# Mutating a minibinder against a Rhodococcus tail assembly chaperone

The target was a tail assembly chaperone from Rhodococcus, possibly a single domain of it.

Target sequence: MSEAPIEIGSRTSGNVKRFGGTTSTKEPYRFVLADSPEFAVHEPDTGTMLELQSDKTTLRQGLRLLLLDQYDAAEPYIEALPWDEFIEWQRDLFEYFGLDARRFEERQAVNRFERRRRRR

Starting binder sequence: SERLSEEEVRELFRRLRRYDRRIVGGERLSPEEKREMRRIIEALYKSRISYGGSFPEFMDIISAYGRLKAA

Predicted starting complex, target first:
């Protein structure tokens, strides 16, 4: 029955929407921190974005996910940034890739509202 | 650096979100309120970076700072 997987696929393929095949459309985000070498962040894929949204992901882990093998070289420059420079850099990076921190905040507000309503 | 309790962190985030919602709603904050919002952002950043804050918490801090700067 070599057609059993094909038969299953055939029954669902009539209405199956295909996605994928899209490569990143953005050039890497390039930056320098003070007198550092130039670093580059490639557009995060969906898996990276999902990990970045997890409450289990620390800031350091998130930076490793973005910088990959560059993280160890970048770390001392990141750690030397004043707090507001760090925030501006992160904000610029997220805006470059269209990552929506506002949706994140709105979701938290909705969940808080629903908790306060005392379901029933 | 001064360590905030989890309860203190939750309270600062609550106050930060209140300012953020007011700005999103179109309200103009007074100069004193903007300074307080900035102090809250700095305090949360320093606390959460020192004691293992989550990446989503930093995204909230970043978003609020952007609103403050635009306000």
């Amino acid at each position: 029955m070599s057609e059993a997987p094909i038969e299953i696929g055939s029954r669902t393929s009539g209405n199956v929407k295909r996605f994928g095949g899209t490569t990143s459309t953005k050039e890497p985000y390039r930056f320098v921190l003070a007198d550092s070498p130039e670093f580059a962040v490639h557009e995060p894929d969906t898996g990276t974005m999902l990990e970045l949204q997890s409450d289990k992901t620390t800031l350091r882990q998130g930076l490793r996910l973005l910088l990959l093998d560059q993280y160890d070289a970048a770390e001392p420059y990141i750690e030397a940034l004043p707090w507001d420079e760090f925030i501006e850099w992160q904000r610029d990076l997220f805006e470059y890739f269209g990552l929506d921190a506002r949706r994140f905040e709105e979701r938290q507000a909705v969940n808080r509202f629903e908790r306060r309503r005392r379901r029933r | 650096s001064e360590r905030l309790s989890e309860e203190e962190v939750r309270e600062l985030f609550r106050r930060l979100r209140r300012y953020d919602r007011r700005i999103v709603g179109g309200e103009r904050l007074s100069p004193e309120e903007k300074r307080e919002m900035r102090r809250i952002i700095e305090a949360l950043y320093k606390s959460r970076i020192s004691y293992g804050g989550s990446f989503p918490e930093f995204m909230d801090i970043i978003s609020a700072y952007g609103r403050l700067k635009a306000a």

Every structure and effect described here was predicted, and no binding measurements were involved.

## Round 1: F58Q

By the model's reckoning, the F58Q variant was a weaker binder than the starting design, which remained the reference. Phe58, in the binder's third helix, had rested against the target's Leu59. With glutamine, the complex could not be placed reliably. A polar amide probably made a poor substitute for an aromatic ring beside leucine.

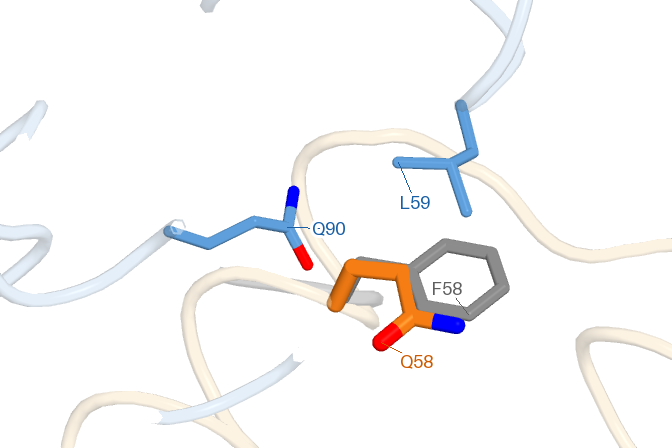
F58Q near the target's Leu59 and Gln90, with the old side chain gray, the new one orange and target residues blue. Only one of the repeated predictions is pictured each time, with dashes for its possible hydrogen bonds; the discussion ignores those that don't recur across predictions.

## Round 2: R48Y

When R48Y was modeled, the complex was destabilized, and the mutation was dropped. Arg48, in the binder's second helix, had no consistent partner on the target, and the variant's binding geometry was uncertain. The contacts offered no explanation.

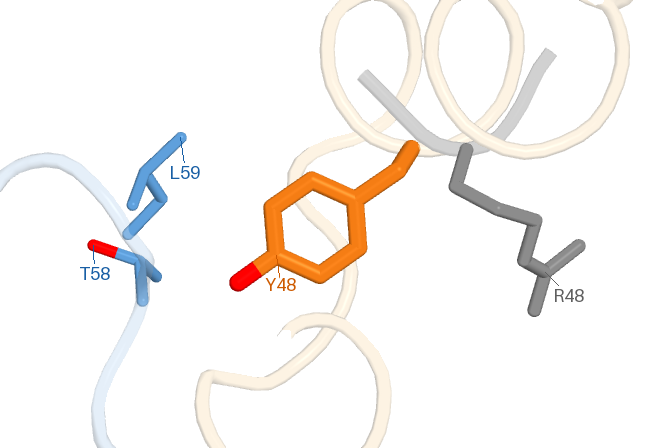
R48Y with the target's Thr58 and Leu59.

## Round 3: Y65E

The predicted binding outlook for Y65E was negative, so the reference stood. Tyr65, in the binder's third helix, had lain against the target's Trp83, Ile87 and Glu88. No dependable arrangement emerged with glutamate. At this stage, the binder may have needed the ring's packing to settle on the target.

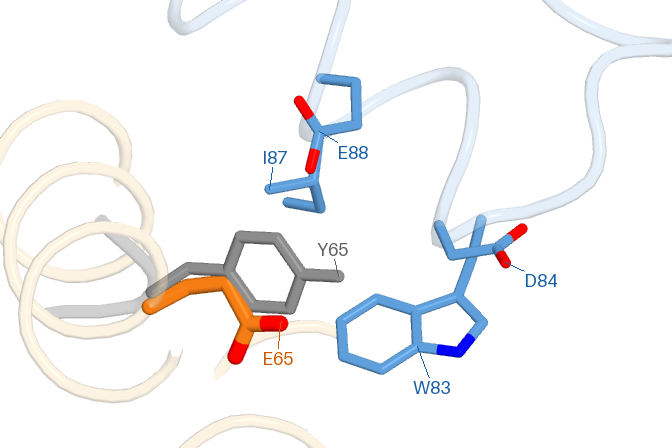
Y65E beside the target's Trp83, Asp84, Ile87 and Glu88.

## Round 4: E42R/I62V

With E42R/I62V, predicted binding improved, and the variant became the reference. In the binder's second helix, Arg42 still leaned on the target's Trp83, though without glutamate's hydrogen bond. In the third, the smaller Val62 retained the target's Gln90, Arg91 and Phe94 but relinquished Ile87, which the binder's Tyr45 now reached. The binder's Pro56 lost touch with the target's Asp55.

Arginine can pair favorably with an indole ring, and valine may have allowed a closer fit, but neither mutation was tested alone.

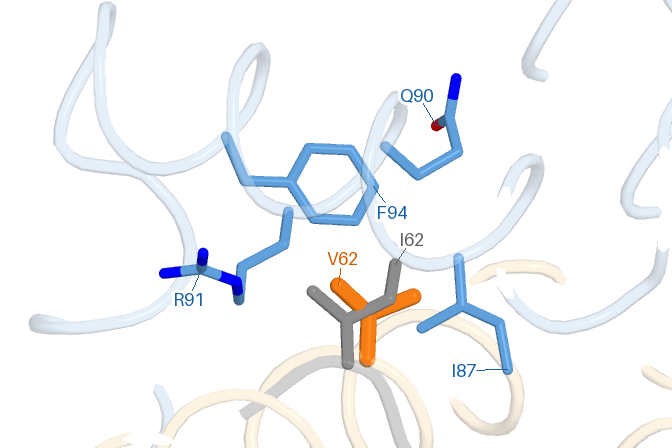
I62V among the target's Ile87, Gln90, Arg91 and Phe94.

## Round 5: I49V/Y65K

With I49V/Y65K, the modeled association deteriorated sharply, and both mutations were discarded. The binder's Ile49, in the second helix, had touched the target's Leu59, while Tyr65 had covered the target's Trp83, Ile87 and Glu88. The variant could not be positioned with confidence. Trimming two separate packing sites together may have left too little to hold it.

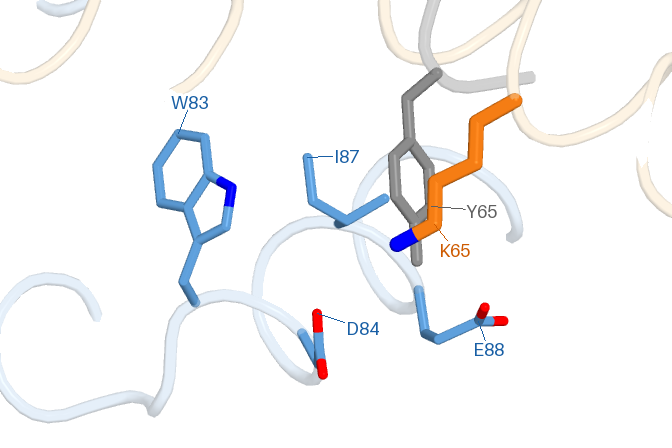
Y65K with the target's Trp83, Asp84, Ile87 and Glu88.

## Round 6: F55S

The binder bearing F55S was predicted to fall far short of the reference and was set aside. Phe55, at the start of the binder's third helix, had nestled among the target's Leu52, Thr57, Leu59, Gly62 and Phe94, with a backbone hydrogen bond to Thr57. Serine gave no trustworthy binding mode, probably because its small, polar side chain could not fill this largely hydrophobic pocket.

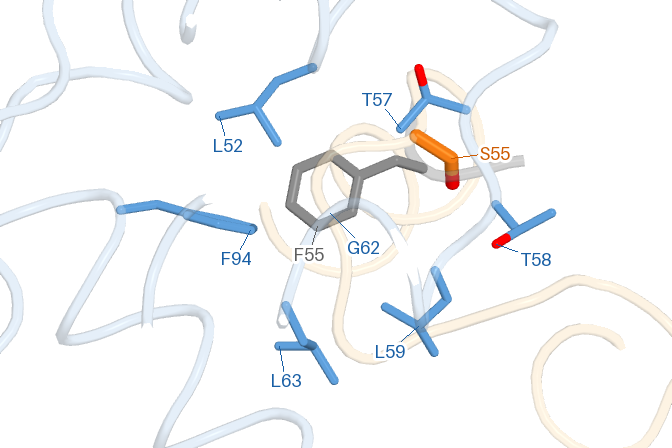
F55S, laid onto the earlier design's pose, amid the target's Leu52, Thr57, Leu59, Gly62 and Phe94.

## Round 7: I49W

By the model's reckoning, the I49W variant was a stronger binder than the reference, which it replaced. The binder's Ile49 had reached only the target's Leu59, whereas tryptophan extended to Arg60, Leu63 and Phe86 as well. The broad indole apparently covered nonpolar surface that isoleucine had left unused.

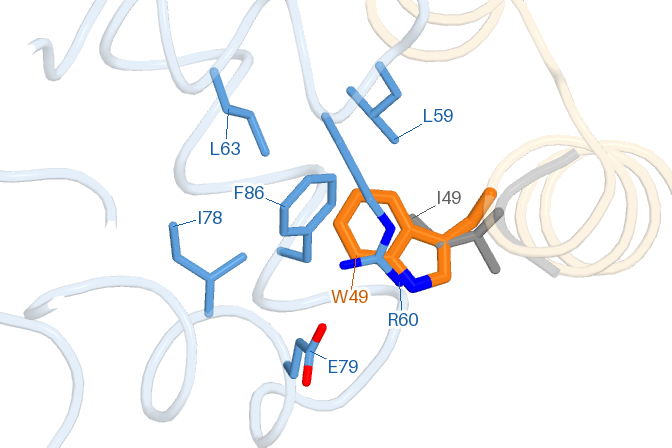
I49W with the target's Leu59, Arg60, Leu63 and Phe86.

## Round 8: R38Y/P56H

When R38Y/P56H was modeled, the complex was destabilized, so the reference was retained. In the binder's second helix, Tyr38 stayed against the target's Trp83 but lacked arginine's salt bridge to Asp84. Early in the third helix, His56 kept the target's Gln53, left Ser54 and hydrogen-bonded to Asp55.

The binder's Tyr65 also slipped off the target's Trp83, and its Arg67 approached the like-charged Arg102 of the target. These costs may have outweighed the new hydrogen bond.

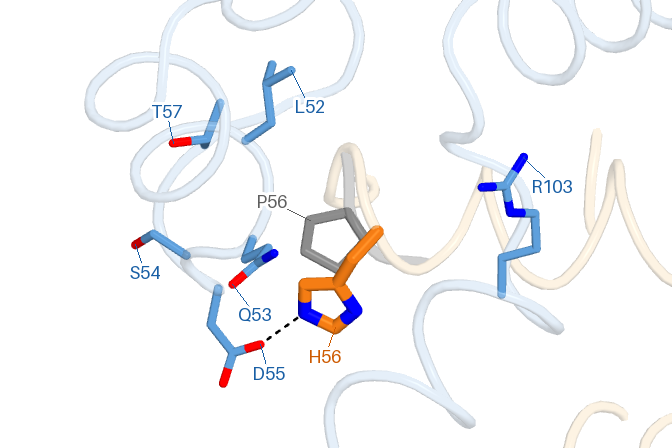
P56H near the target's Gln53, Ser54 and Asp55.

## Round 9: G66D/K69N

For G66D/K69N, the computed binding outlook was strongly negative, and neither mutation was kept. Gly66, in the binder's third helix, had only grazed the target's Arg91. Aspartate formed a salt bridge with that arginine but sat near the target's Glu95, another acid. Asn69 lost lysine's salt bridge to the target's Glu88.

The binder shifted, breaking its Arg38 salt bridge to the target's Asp84 and its Gly53 backbone hydrogen bond to the target's Leu59. The new contacts apparently did not repay these losses.

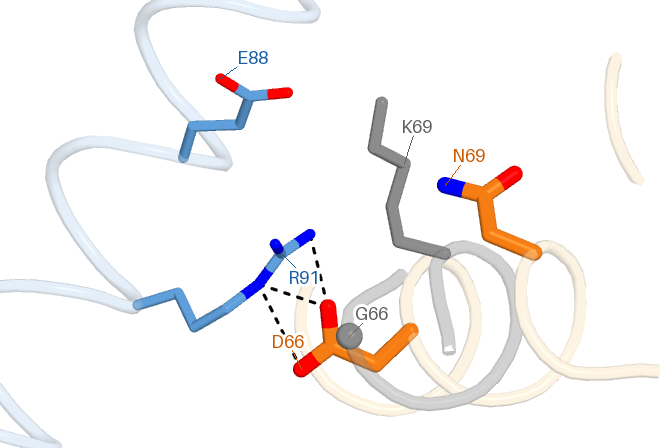
G66D/K69N with the target's Glu88 and Arg91.

## Round 10: W49R/G53F

Relative to the reference, predicted binding deteriorated with W49R/G53F, which was dropped. The binder's Arg49 formed a salt bridge with the target's Glu79 but abandoned tryptophan's contacts with Leu59, Arg60, Leu63 and Phe86. Phe53, in the binder loop before the third helix, preserved the backbone bond to the target's Leu59 without adding packing. Losing the indole was a plausible cause, though replacing a loop glycine could also have introduced strain.

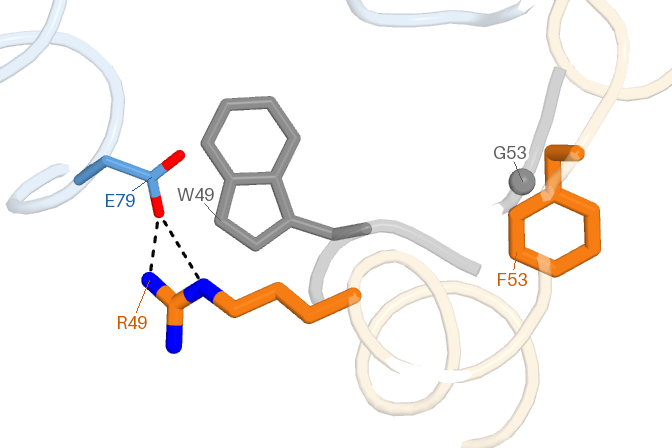
W49R/G53F and the target's Glu79, with the old binder laid onto the new pose.

## Round 11: R42V/G66D

With R42V/G66D, the modeled association weakened greatly, and the reference stood. The binder's Val42 still touched the target's Trp83, and Asp66 again paired with the target's Arg91. Once more, the binder's Arg38 lost the target's Asp84. Both Asp66 variants thus traded one salt bridge for another and fared badly, hinting that aspartate disturbed the fit, although each carried a second mutation.

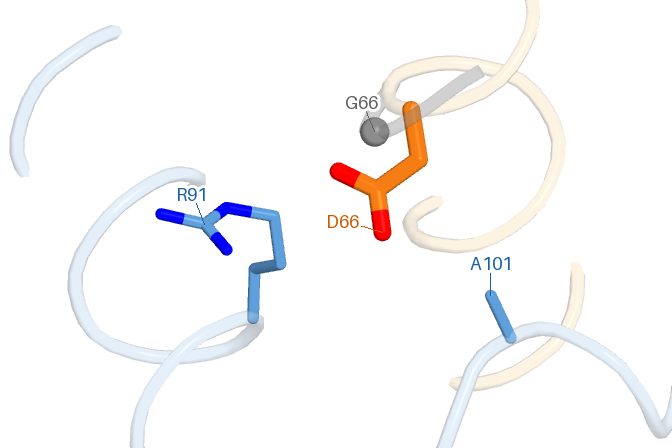
G66D with the target's Arg91 and Ala101.

## Round 12: S54K/P56V

The binder bearing S54K/P56V outperformed the reference in the prediction and took its place. Lys54, in the binder's loop, maintained serine's contact with the target's Asp55 and added a hydrogen bond to its backbone. Val56 kept the target's Gln53 but no longer met the target's Ser54. A positive side chain plausibly suited the acidic Asp55, though the two contributions could not be separated.

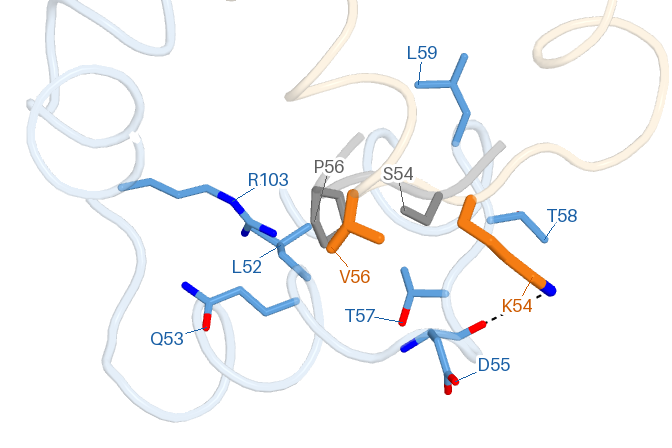
S54K/P56V beside the target's Gln53 and Asp55.

## Round 13: R38N/S63D

By the model's reckoning, the R38N/S63D variant was a much weaker binder than the reference, and it was discarded. The binder's Asn38 touched the target's Trp83 but offered no charge to Asp84. In the third helix, Asp63 exchanged serine's contact with the target's Phe104 for packing and a hydrogen bond at the backbone of Ala101. The binder's Tyr45, Trp49 and Tyr65 lost the target's Ile87, Phe86 and Glu88, respectively, suggesting a broad loosening.

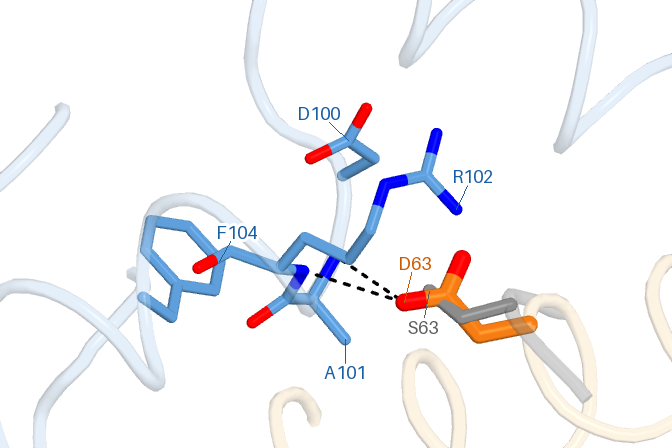
S63D near the target's Ala101 and Phe104.

## Round 14: R48Y

When R48Y was modeled on the current reference, the complex was stabilized, and this time the mutation was carried forward. Arginine had lacked a steady partner, and Tyr48 merely brushed the target's Leu59. However, the binder's Trp49 gained a backbone hydrogen bond to the target's Arg60, and its Met59 reached the target's Leu99, while its Tyr45 left Ile87. The benefit was probably indirect and, given round 2, dependent on mutations acquired since, perhaps the neighboring Trp49.

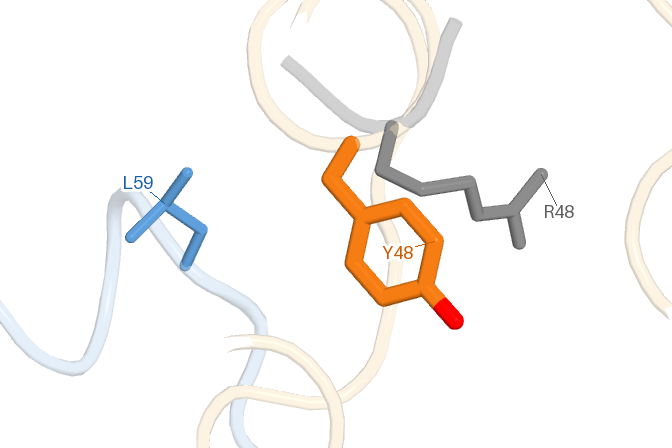
R48Y with the target's Leu59.

## Round 15: Y65E

The predicted binding outlook for Y65E was now neutral, and the reference kept Tyr65. Glutamate gave up the target's Trp83 and Glu88, stayed against Ile87 and formed a salt bridge with Arg91. That pairing may have offset the lost ring, and firmer anchoring elsewhere may have made the binder more tolerant than in round 3.

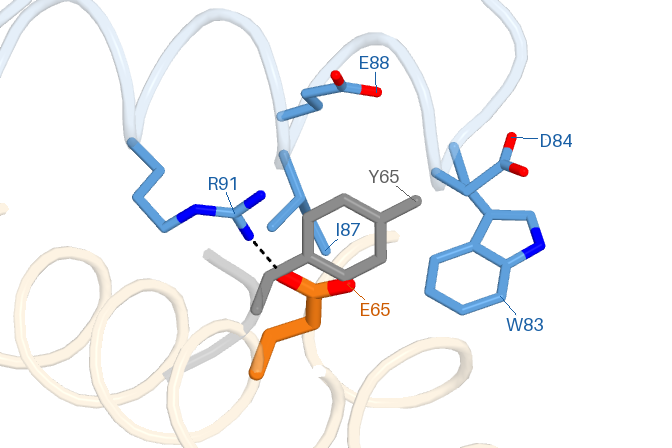
Y65E among the target's Trp83, Ile87, Glu88 and Arg91.

## Round 16: W49I/V56M

Computed binding declined with W49I/V56M, leaving the reference unchanged. The binder's Trp49 had by now spanned the target's Leu59, Arg60, Leu63, Ile78, Glu79 and Phe86, hydrogen-bonding to Arg60 and Glu79. Isoleucine retained only Phe86. The binder's Met56, like valine, simply touched the target's Gln53. Together with round 7, this pointed to the missing indole as the likelier cause.

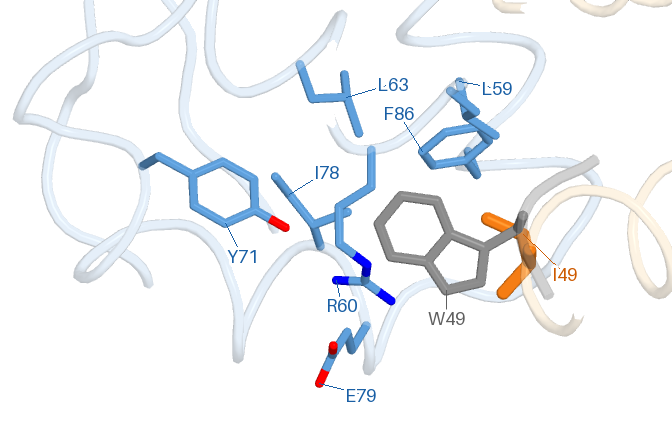
W49I with the target's Leu59, Arg60, Leu63, Ile78, Glu79 and Phe86.

## Round 17: K69I

With K69I, the modeled association seemed to hold, and the reference retained lysine. Near the binder's C-terminus, isoleucine surrendered the salt bridge to the target's Glu88 and only skimmed Glu88 and Arg91. That ion pair evidently contributed little net benefit, as is common where water competes for the charges.

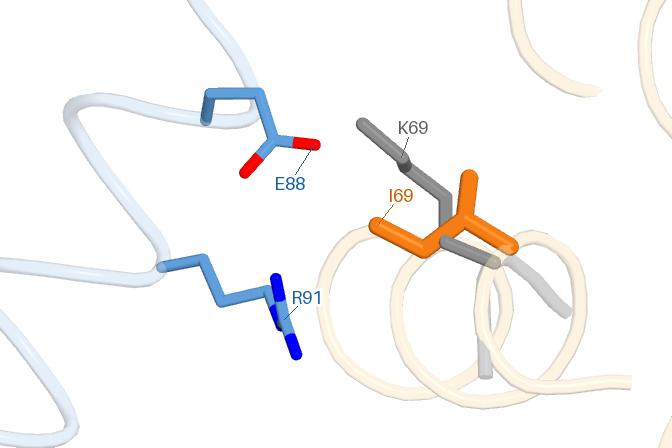
K69I beside the target's Glu88 and Arg91.

## Round 18: R67Y

The binder bearing R67Y was predicted to perform like the reference and was not adopted. Late in the binder's third helix, arginine had scarcely reached the target's Phe104, and tyrosine made equally marginal contact with the target's Arg102. The position appeared too peripheral for this exchange to matter.

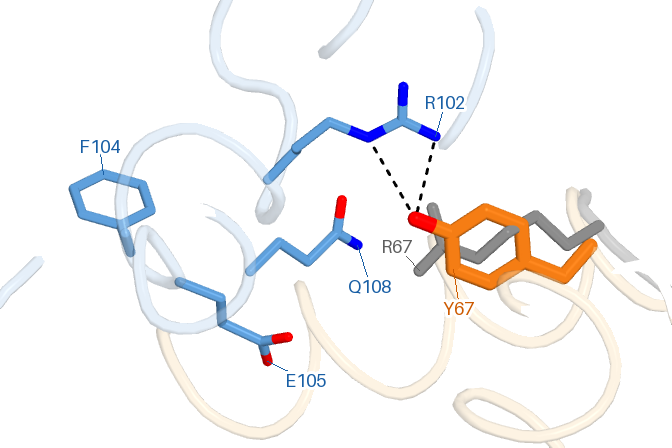
R67Y near the target's Arg102 and Phe104.

## Round 19: V56Q

By the model's reckoning, the V56Q variant was about as good a binder as the reference, which kept valine. The binder's Gln56 still packed against the target's Gln53 and added hydrogen bonds to that residue's backbone and to Asp55. These may only have replaced bonds to water.

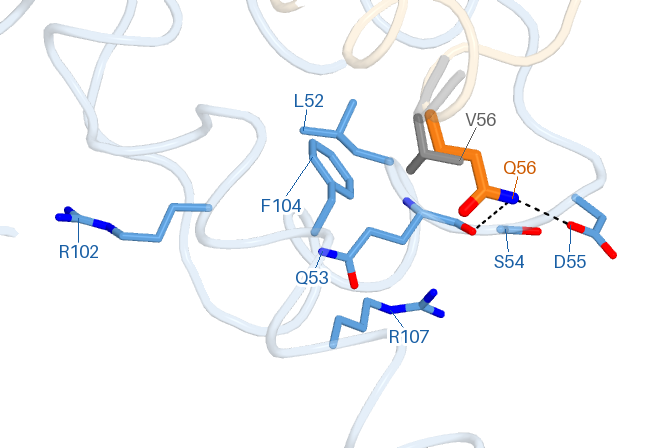
V56Q with the target's Gln53 and Asp55.

## The best design and what the target favored

The best design was the reference from round 14, carrying E42R/R48Y/I49W/S54K/P56V/I62V. It was predicted to bind far better than the starting design, with a confidently modeled interface.

Final binder sequence: SERLSEEEVRELFRRLRRYDRRIVGGERLSPEEKREMRRIIRALYKSYWSYGGKFVEFMDIVSAYGRLKAA

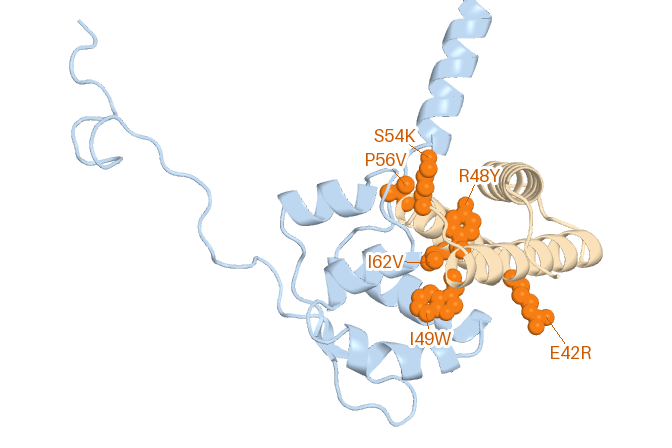
The whole final complex, with the target pale blue, the binder pale orange and side chains that differ from the start as orange spheres.

The predictions favored large aromatic side chains around the target's Leu59. The binder's Phe55 filled the pocket running from Leu52 to Phe94, Phe58 lay against Leu59 and Phe86, and Trp49 covered the patch extending to Leu63 and Ile78. Backbone hydrogen bonds from the binder's Gly53 and Phe55 to the target's Leu59 and Thr57 accompanied this core, and Tyr48 helped once the surrounding mutations were in place.

Along the target's helix from Trp83 to Phe94, the favored binder presented Arg42 and Tyr45 to Trp83, a compact Val62 to Phe94, and Arg38 to Asp84. Every variant that lost this last salt bridge fared worse, though always with two mutations. The binder's Lys54 supplied another positive charge opposite the target's Asp55. Binder positions 56, 67 and 69 tolerated the single substitutions tried, and position 65 accepted glutamate only in the improved design.

The predictions argued against smaller or polar residues at binder positions 49, 55 and 58 and, less conclusively, against aspartate at 63 or 66. They did not favor new hydrogen bonds or salt bridges gained at the expense of established packing.